Engineer: The target is the bacterial Redox-active disulfide protein 2, or possibly one domain of it: MKIAVYGPGCANCRRLEQQTRDALTSIGLEAEVTKVEDVVAIAEAGIMRTPALGIDGKLVLQGRVPGAHELATIIAKVRDGVR

The starting design is a 94-residue minibinder: SKEKAAMALMSKKDVREYKMIKRVVKAPARKILRKYPNGPSPAEKAKVVKAIQREARRVAKANPELDPENVLMTLATVFVMMLAAGAEHYHDND

Predicted structure:
């Protein structure tokens, strides 16, 4: 599983990264977490609000920082292929 | 359009803010794009990013009621859309 955190290095972008790592720990899942900070690259990806989260190349949220519990639910659904 | 699809995923509040910011970043985005009439080369990308950041800071300073991060991202979005549309006839779907 590959997770991308999009944002130009703002406080909320760092918070989303931390909440994502906490969510992974809570469900016992190892995943690669990378950051995309180039604003042109973010815009080219069709992202209009930061921070945003992508999982395995799919945008799953933008413009908010969910708590670790909600993120764990989102990540677990992708892991389990439910949906 | 990509803009319409993205706006459909946004709250009404966020759409209103986006449209308001879009109005004030169009001229700065055109200003940057005019320096690259055939689009920026890959070697020019860092220079373009710095220009976008500089203009976004200016716009945010002039409009303190607007969220500076949203100004930055909206300016970048408008610039990319103008670049894709060939600059002269950017389609605004207000």
């Amino acid at each position: 599983m590959k997770i991308a955190v999009y944002g130009p290095g703002c406080a909320n972008c760092r918070r989303l990264e931390q909440q994502t790592r906490d969510a992974l720990t809570s469900i016992g899942l190892e995943a690669e977490v990378t950051k995309v900070e180039d604003v042109v690259a973010i815009a080219e990806a069709g992202i209009m609000r930061t921070p945003a989260l992508g999982i395995d190349g799919k945008l799953v949220l933008q413009g908010r920082v969910p708590g670790a519990h909600e993120l764990a639910t989102i990540i677990a659904k992708v892991r389990d292929g439910v949906r | 359009s990509k803009e319409k699809a993205a706006m459909a995923l946004m709250s009404k509040k966020d759409v209103r803010e986006y449209k308001m910011i879009k109005r004030v970043v169009k001229a700065p985005a055109r200003k940057i794009l005019r320096k690259y009439p055939n689009g920026p080369s890959p070697a020019e990308k860092a220079k373009v990013v710095k220009a976008i950041q500089r203009e976004a800071r200016r716009v945010a300073k002039a409009n303190p009621e607007l969220d500076p991060e949203n100004v930055l991202m909206t300016l970048a979005t408008v610039f990319v859309m103008m670049l894709a549309a060939g600059a002269e006839h950017y389609h605004d779907n207000d």

Where do they meet?

Analyst: The binder's fourth helix lies across target P8, C10, V39, I42, A43, E44 and the loop from M48 to T50. Its third helix covers target V40, while its first two helices and their connecting loop approach target M48 and R49. All structures and binding effects here come from computation, with nothing measured.

Engineer: What does the binder substitution M7L do in the first helix?

Analyst: Predicted binding is essentially unchanged. Methionine and leucine both only graze target M48, so the starting design remains the parent.

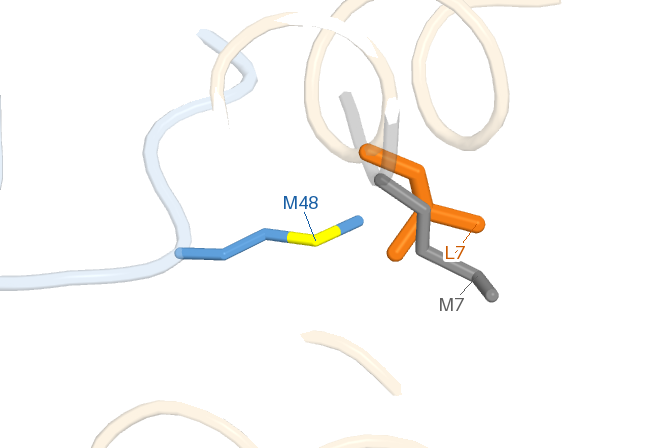
M7L beside target M48, with the old side chain gray, the new one orange and the target's residues blue. Dashes in these pictures mark polar contacts in a single prediction; a bond that most other predictions lack is treated as absent in the text.

Engineer: And E69L, in the fourth helix?

Analyst: The predicted effect is neutral. Glutamate rests against target C10, whereas leucine meets target P8, which binder L72 stops touching. Contact seems to be redistributed without gain, and E69 stays.

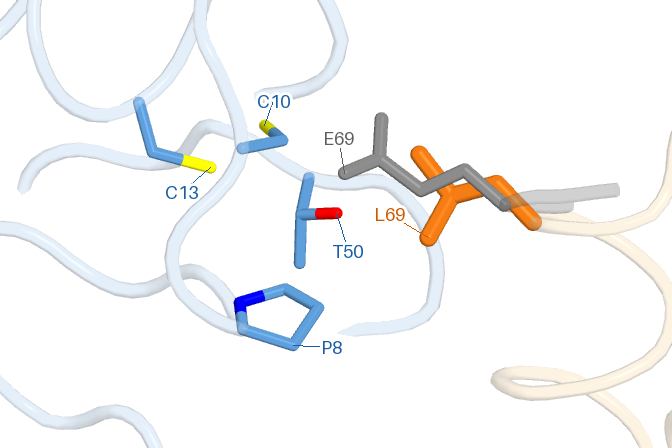
E69L with target P8, C10, C13 and T50.

Engineer: What about N70F with T77N, in the same helix?

Analyst: This variant is predicted to stabilize the complex and becomes the parent. Like the asparagine before it, F70 lies against target R49, but an aromatic face can suit arginine's flat, charged end. N77 keeps threonine's contact with target M48, adds target A43 and hydrogen-bonds to the backbone of target I47.

Target R49 also forms salt bridges with binder D14 and D67, giving up its bridge to E17 and its hydrogen bond to D14's backbone. Neither substitution can take the credit alone.

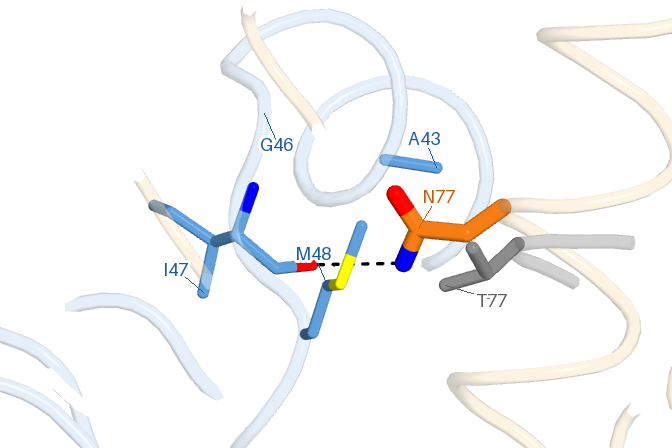
T77N with target A43, G46, I47 and M48.

Engineer: How do V49Q and I52V fare together in the third helix?

Analyst: They leave predicted binding about level and are not kept. Binder position 49 moves from target V40 to D38, and binder K45 loses V40 too. V52 settles against target V39, which isoleucine only brushed, so gains and losses may cancel.

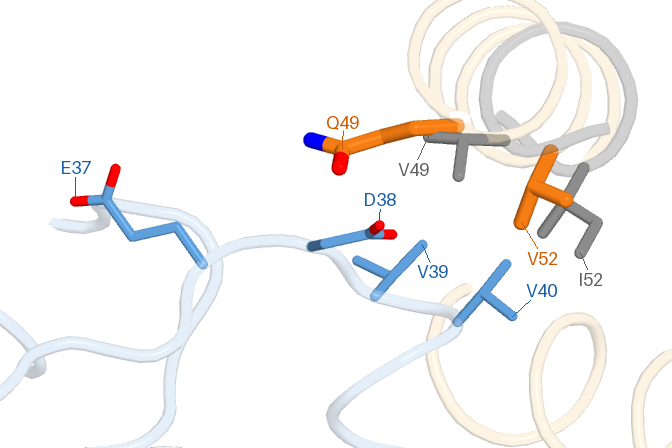
V49Q and I52V with target E37, D38, V39 and V40.

Engineer: And K4A, near the binder's N-terminus?

Analyst: No real change is predicted. Neither lysine nor alanine makes lasting contact with the target, and the parent stands.

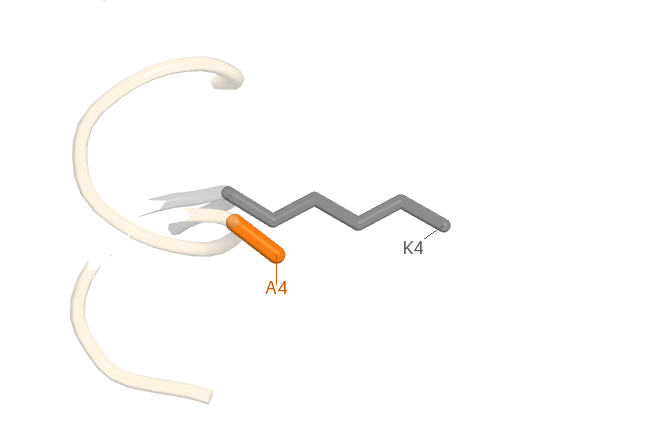
K4A, with no target residue near enough to draw.

Engineer: What happens with D14L, in the second helix, plus F70K?

Analyst: The pair is predicted to weaken binding and is dropped. L14 cannot form aspartate's salt bridge and hardly reaches target R49. K70 loses phenylalanine's contact with that arginine, and binder D67's bridge disappears too. Stripping R49 of partners is the likely cause, though each substitution's share is unclear.

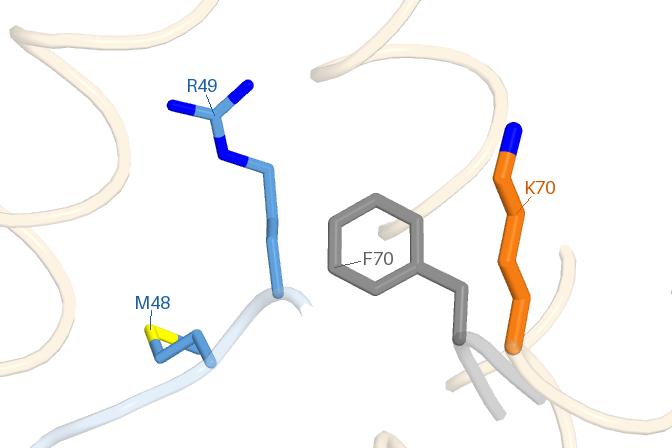
F70K with target M48 and R49.

Engineer: What does M7L do in the current parent?

Analyst: Its predicted effect is negligible, so methionine stays. Neither side chain has a steady target partner here.

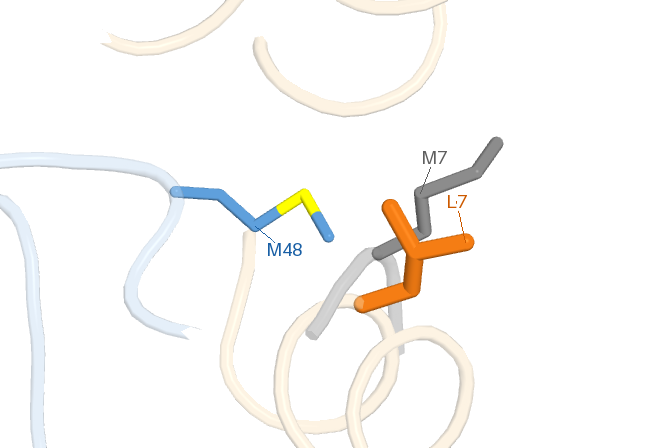
M7L near target M48.

Engineer: How about M73Q, in the middle of the fourth helix?

Analyst: Binding is predicted to hold steady. Methionine touches target V39, I42 and T50. Glutamine keeps I42 and hydrogen-bonds to the backbone of V39, while binder M10 picks up target Q62. These new contacts may offset the lost packing, but the parent is unchanged.

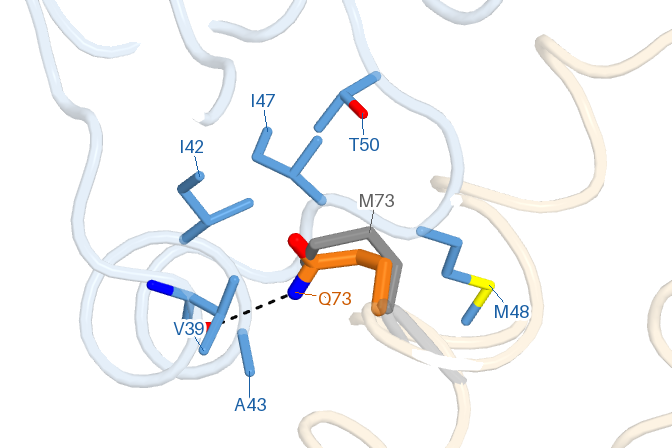
M73Q among target V39, I42, A43, I47, M48 and T50.

Engineer: And N77S?

Analyst: The complex is predicted to be about as stable, and N77 is retained. Serine loses target A43 and M48 but preserves the hydrogen bond to target I47's backbone, so a small polar group may suffice. Elsewhere, binder M10 gains target Q62 and binder V49 gains target V39.

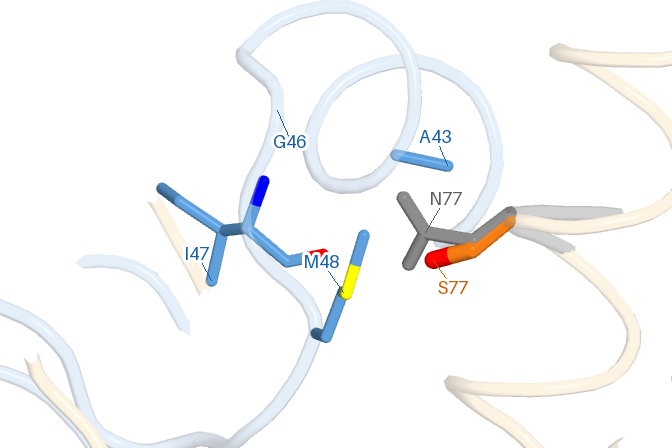
N77S with target A43, G46, I47 and M48.

Engineer: What does M73I give?

Analyst: The predicted effect is positive, making this variant the parent. Isoleucine keeps target I42 and T50 and exchanges V39 for M48. Its branched, less flexible side chain may fit this largely nonpolar patch better. Since polar glutamine matches methionine, shape probably matters more than hydrophobicity alone.

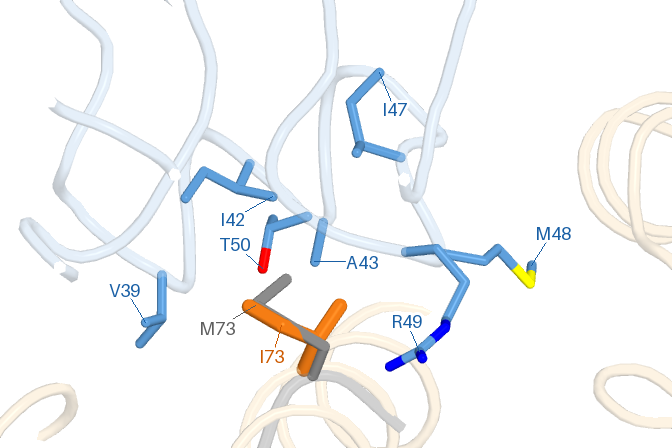
M73I among target V39, I42, A43, I47, M48, R49 and T50.

Engineer: What about K45E, in the third helix, with F70M?

Analyst: Together they are predicted to impair binding, and neither is kept. E45 loses lysine's contact with target V40 and brings negative charge toward a region containing target D38 and E44. M70 still touches target R49 but has no aromatic ring. Either change could be responsible, and a new contact between binder M10 and target M48 does not compensate.

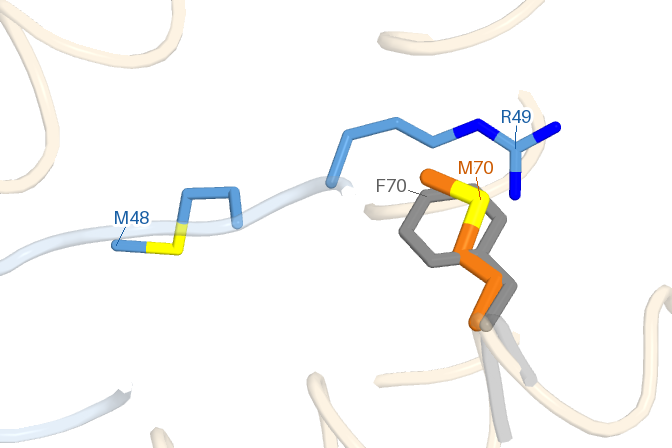
F70M with target M48 and R49.

Engineer: And D14Y alone?

Analyst: It is predicted to destabilize the complex, so D14 stays. Tyrosine lies against target R49, but the salt bridge is gone. That suggests this position needs the charge, consistent with the variant containing D14L.

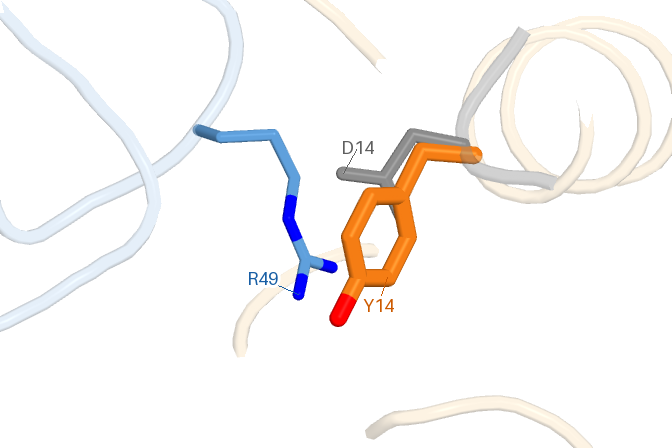
D14Y beside target R49.

Engineer: How does V49W fare?

Analyst: The predicted effect is strongly negative, and the parent stands. Valine sits against target V40, whereas tryptophan meets target V39. Binder K45 loses V40 as well, and binder I73 loses target I42. The bulky ring probably disturbs how neighboring side chains seat, something the variant with slimmer glutamine does far less.

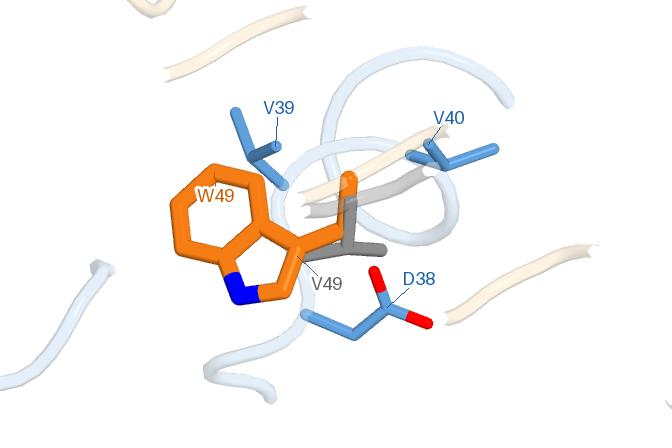
V49W with target D38, V39 and V40.

Engineer: What about M10P, in the loop after the first helix?

Analyst: Proline is predicted to strengthen binding, and this variant becomes the parent. Methionine only skims target M48 and Q62, while P10 rests against M48.

The first helix changes partners too. Binder E3 and A6 leave target M48, and binder K2 loses its hydrogen bond to target E44's backbone. Binder M7 now contacts target L61 and I74 and forms a backbone-to-backbone hydrogen bond with target Q62. Proline restricts the backbone, which may steer this segment toward the target's strand.

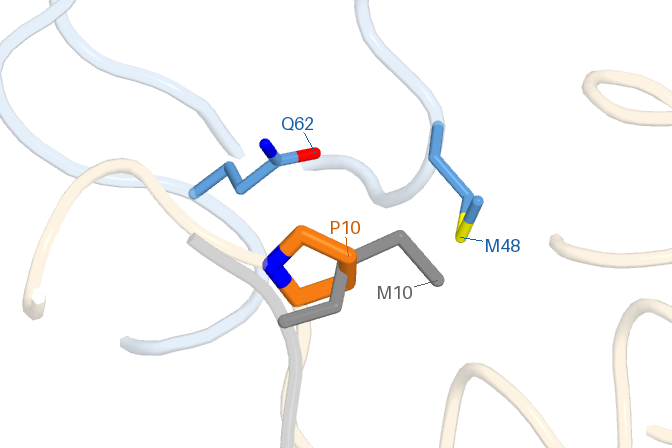
M10P with target M48 and Q62.

Engineer: With that arrangement, what do M7L and R34K do?

Analyst: Predicted binding hardly moves, and neither is carried forward. L7 loses methionine's contact with target I74 but keeps target L61, R64 and the backbone bond to Q62. Position 34, in the binder's second helix, stays clear of the target with either side chain.

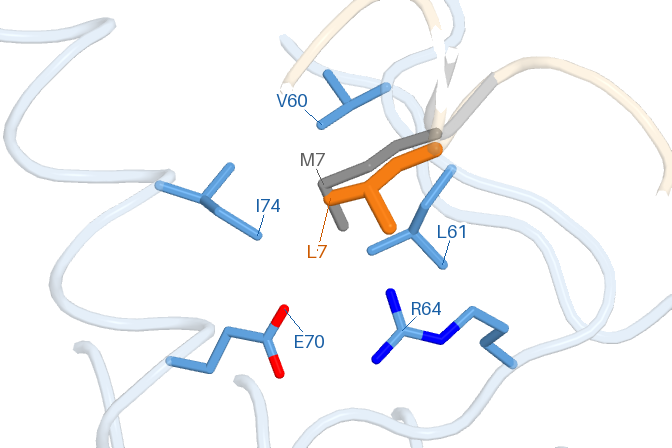
M7L with target V60, L61, R64, E70 and I74.

Engineer: And M7L without R34K?

Analyst: The predicted effect is again neutral, leaving M7 in place. The same contacts survive, so reaching target I74 seems dispensable, and the backbone hydrogen bond needs no particular side chain.

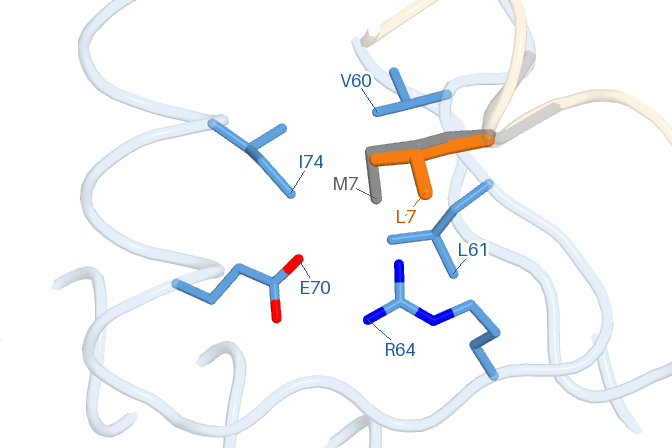
M7L alone, near target V60, L61, R64, E70 and I74.

Engineer: What happens with K45R plus F70K?

Analyst: This variant is predicted to weaken binding sharply and is discarded. R45 preserves lysine's contact with target V40 and its salt bridge to target D38, adding a bridge to target E44. But K70 replaces phenylalanine's packing against target M48 and R49 with a positive charge close to that arginine.

Binder I73 and N77 gain target M48, while binder M7 loses target L61, I74 and the bond to Q62. Repulsion at position 70 is a plausible cause, although neither substitution appears alone.

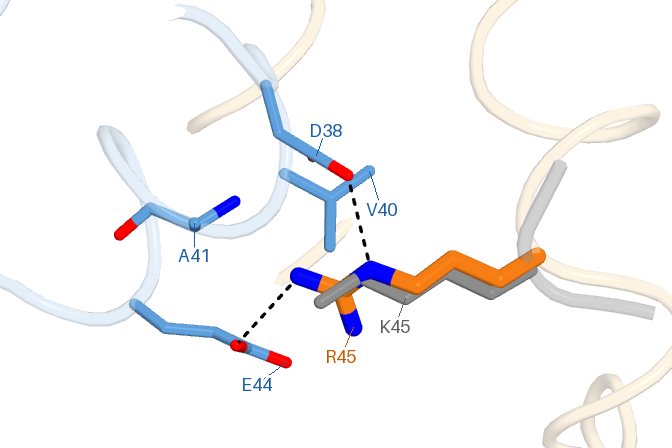
K45R with target D38, V40, A41 and E44.

Engineer: Which design comes out best overall?

Analyst: The parent carrying M10P, N70F, M73I and T77N, which is predicted to bind far better than the start, with a confidently modelled interface: SKEKAAMALPSKKDVREYKMIKRVVKAPARKILRKYPNGPSPAEKAKVVKAIQREARRVAKANPELDPEFVLITLANVFVMMLAAGAEHYHDND

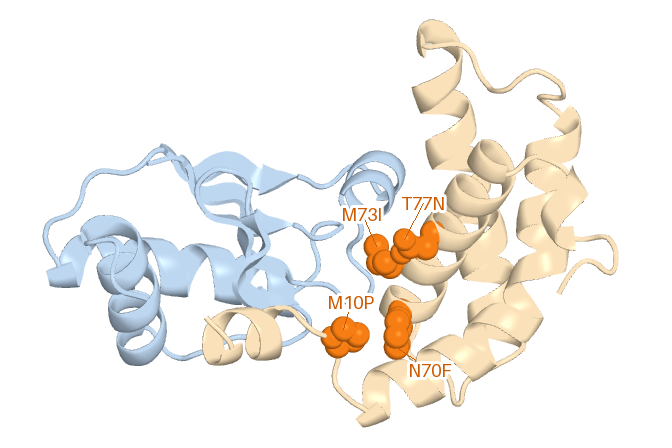
The final complex, with the target pale blue, the binder pale orange and side chains that differ from the start as orange spheres.

Engineer: So what does this target want from a binder?

Analyst: The predictions favor surrounding target R49 with acidic binder residues, D14 and D67, and probably an aromatic one, F70. Along the binder's fourth helix, they favor branched I73 against target P8, I42 and T50, and asparagine or serine at 77 for target I47's backbone. Binder L72, A76 and V80 supply further nonpolar contact, though their roles are untested.

Compact binder V49 suits target V40, with positive K45 beside target D38. Proline at binder position 10 meets target M48 and appears to let the first helix engage target L59 to Q62 through A8 and either methionine or leucine at 7.

The predictions argue against removing binder D14's charge or placing tryptophan at 49. Less certainly, since these occur only in pairs, they disfavor lysine or methionine at 70 and glutamate at 45.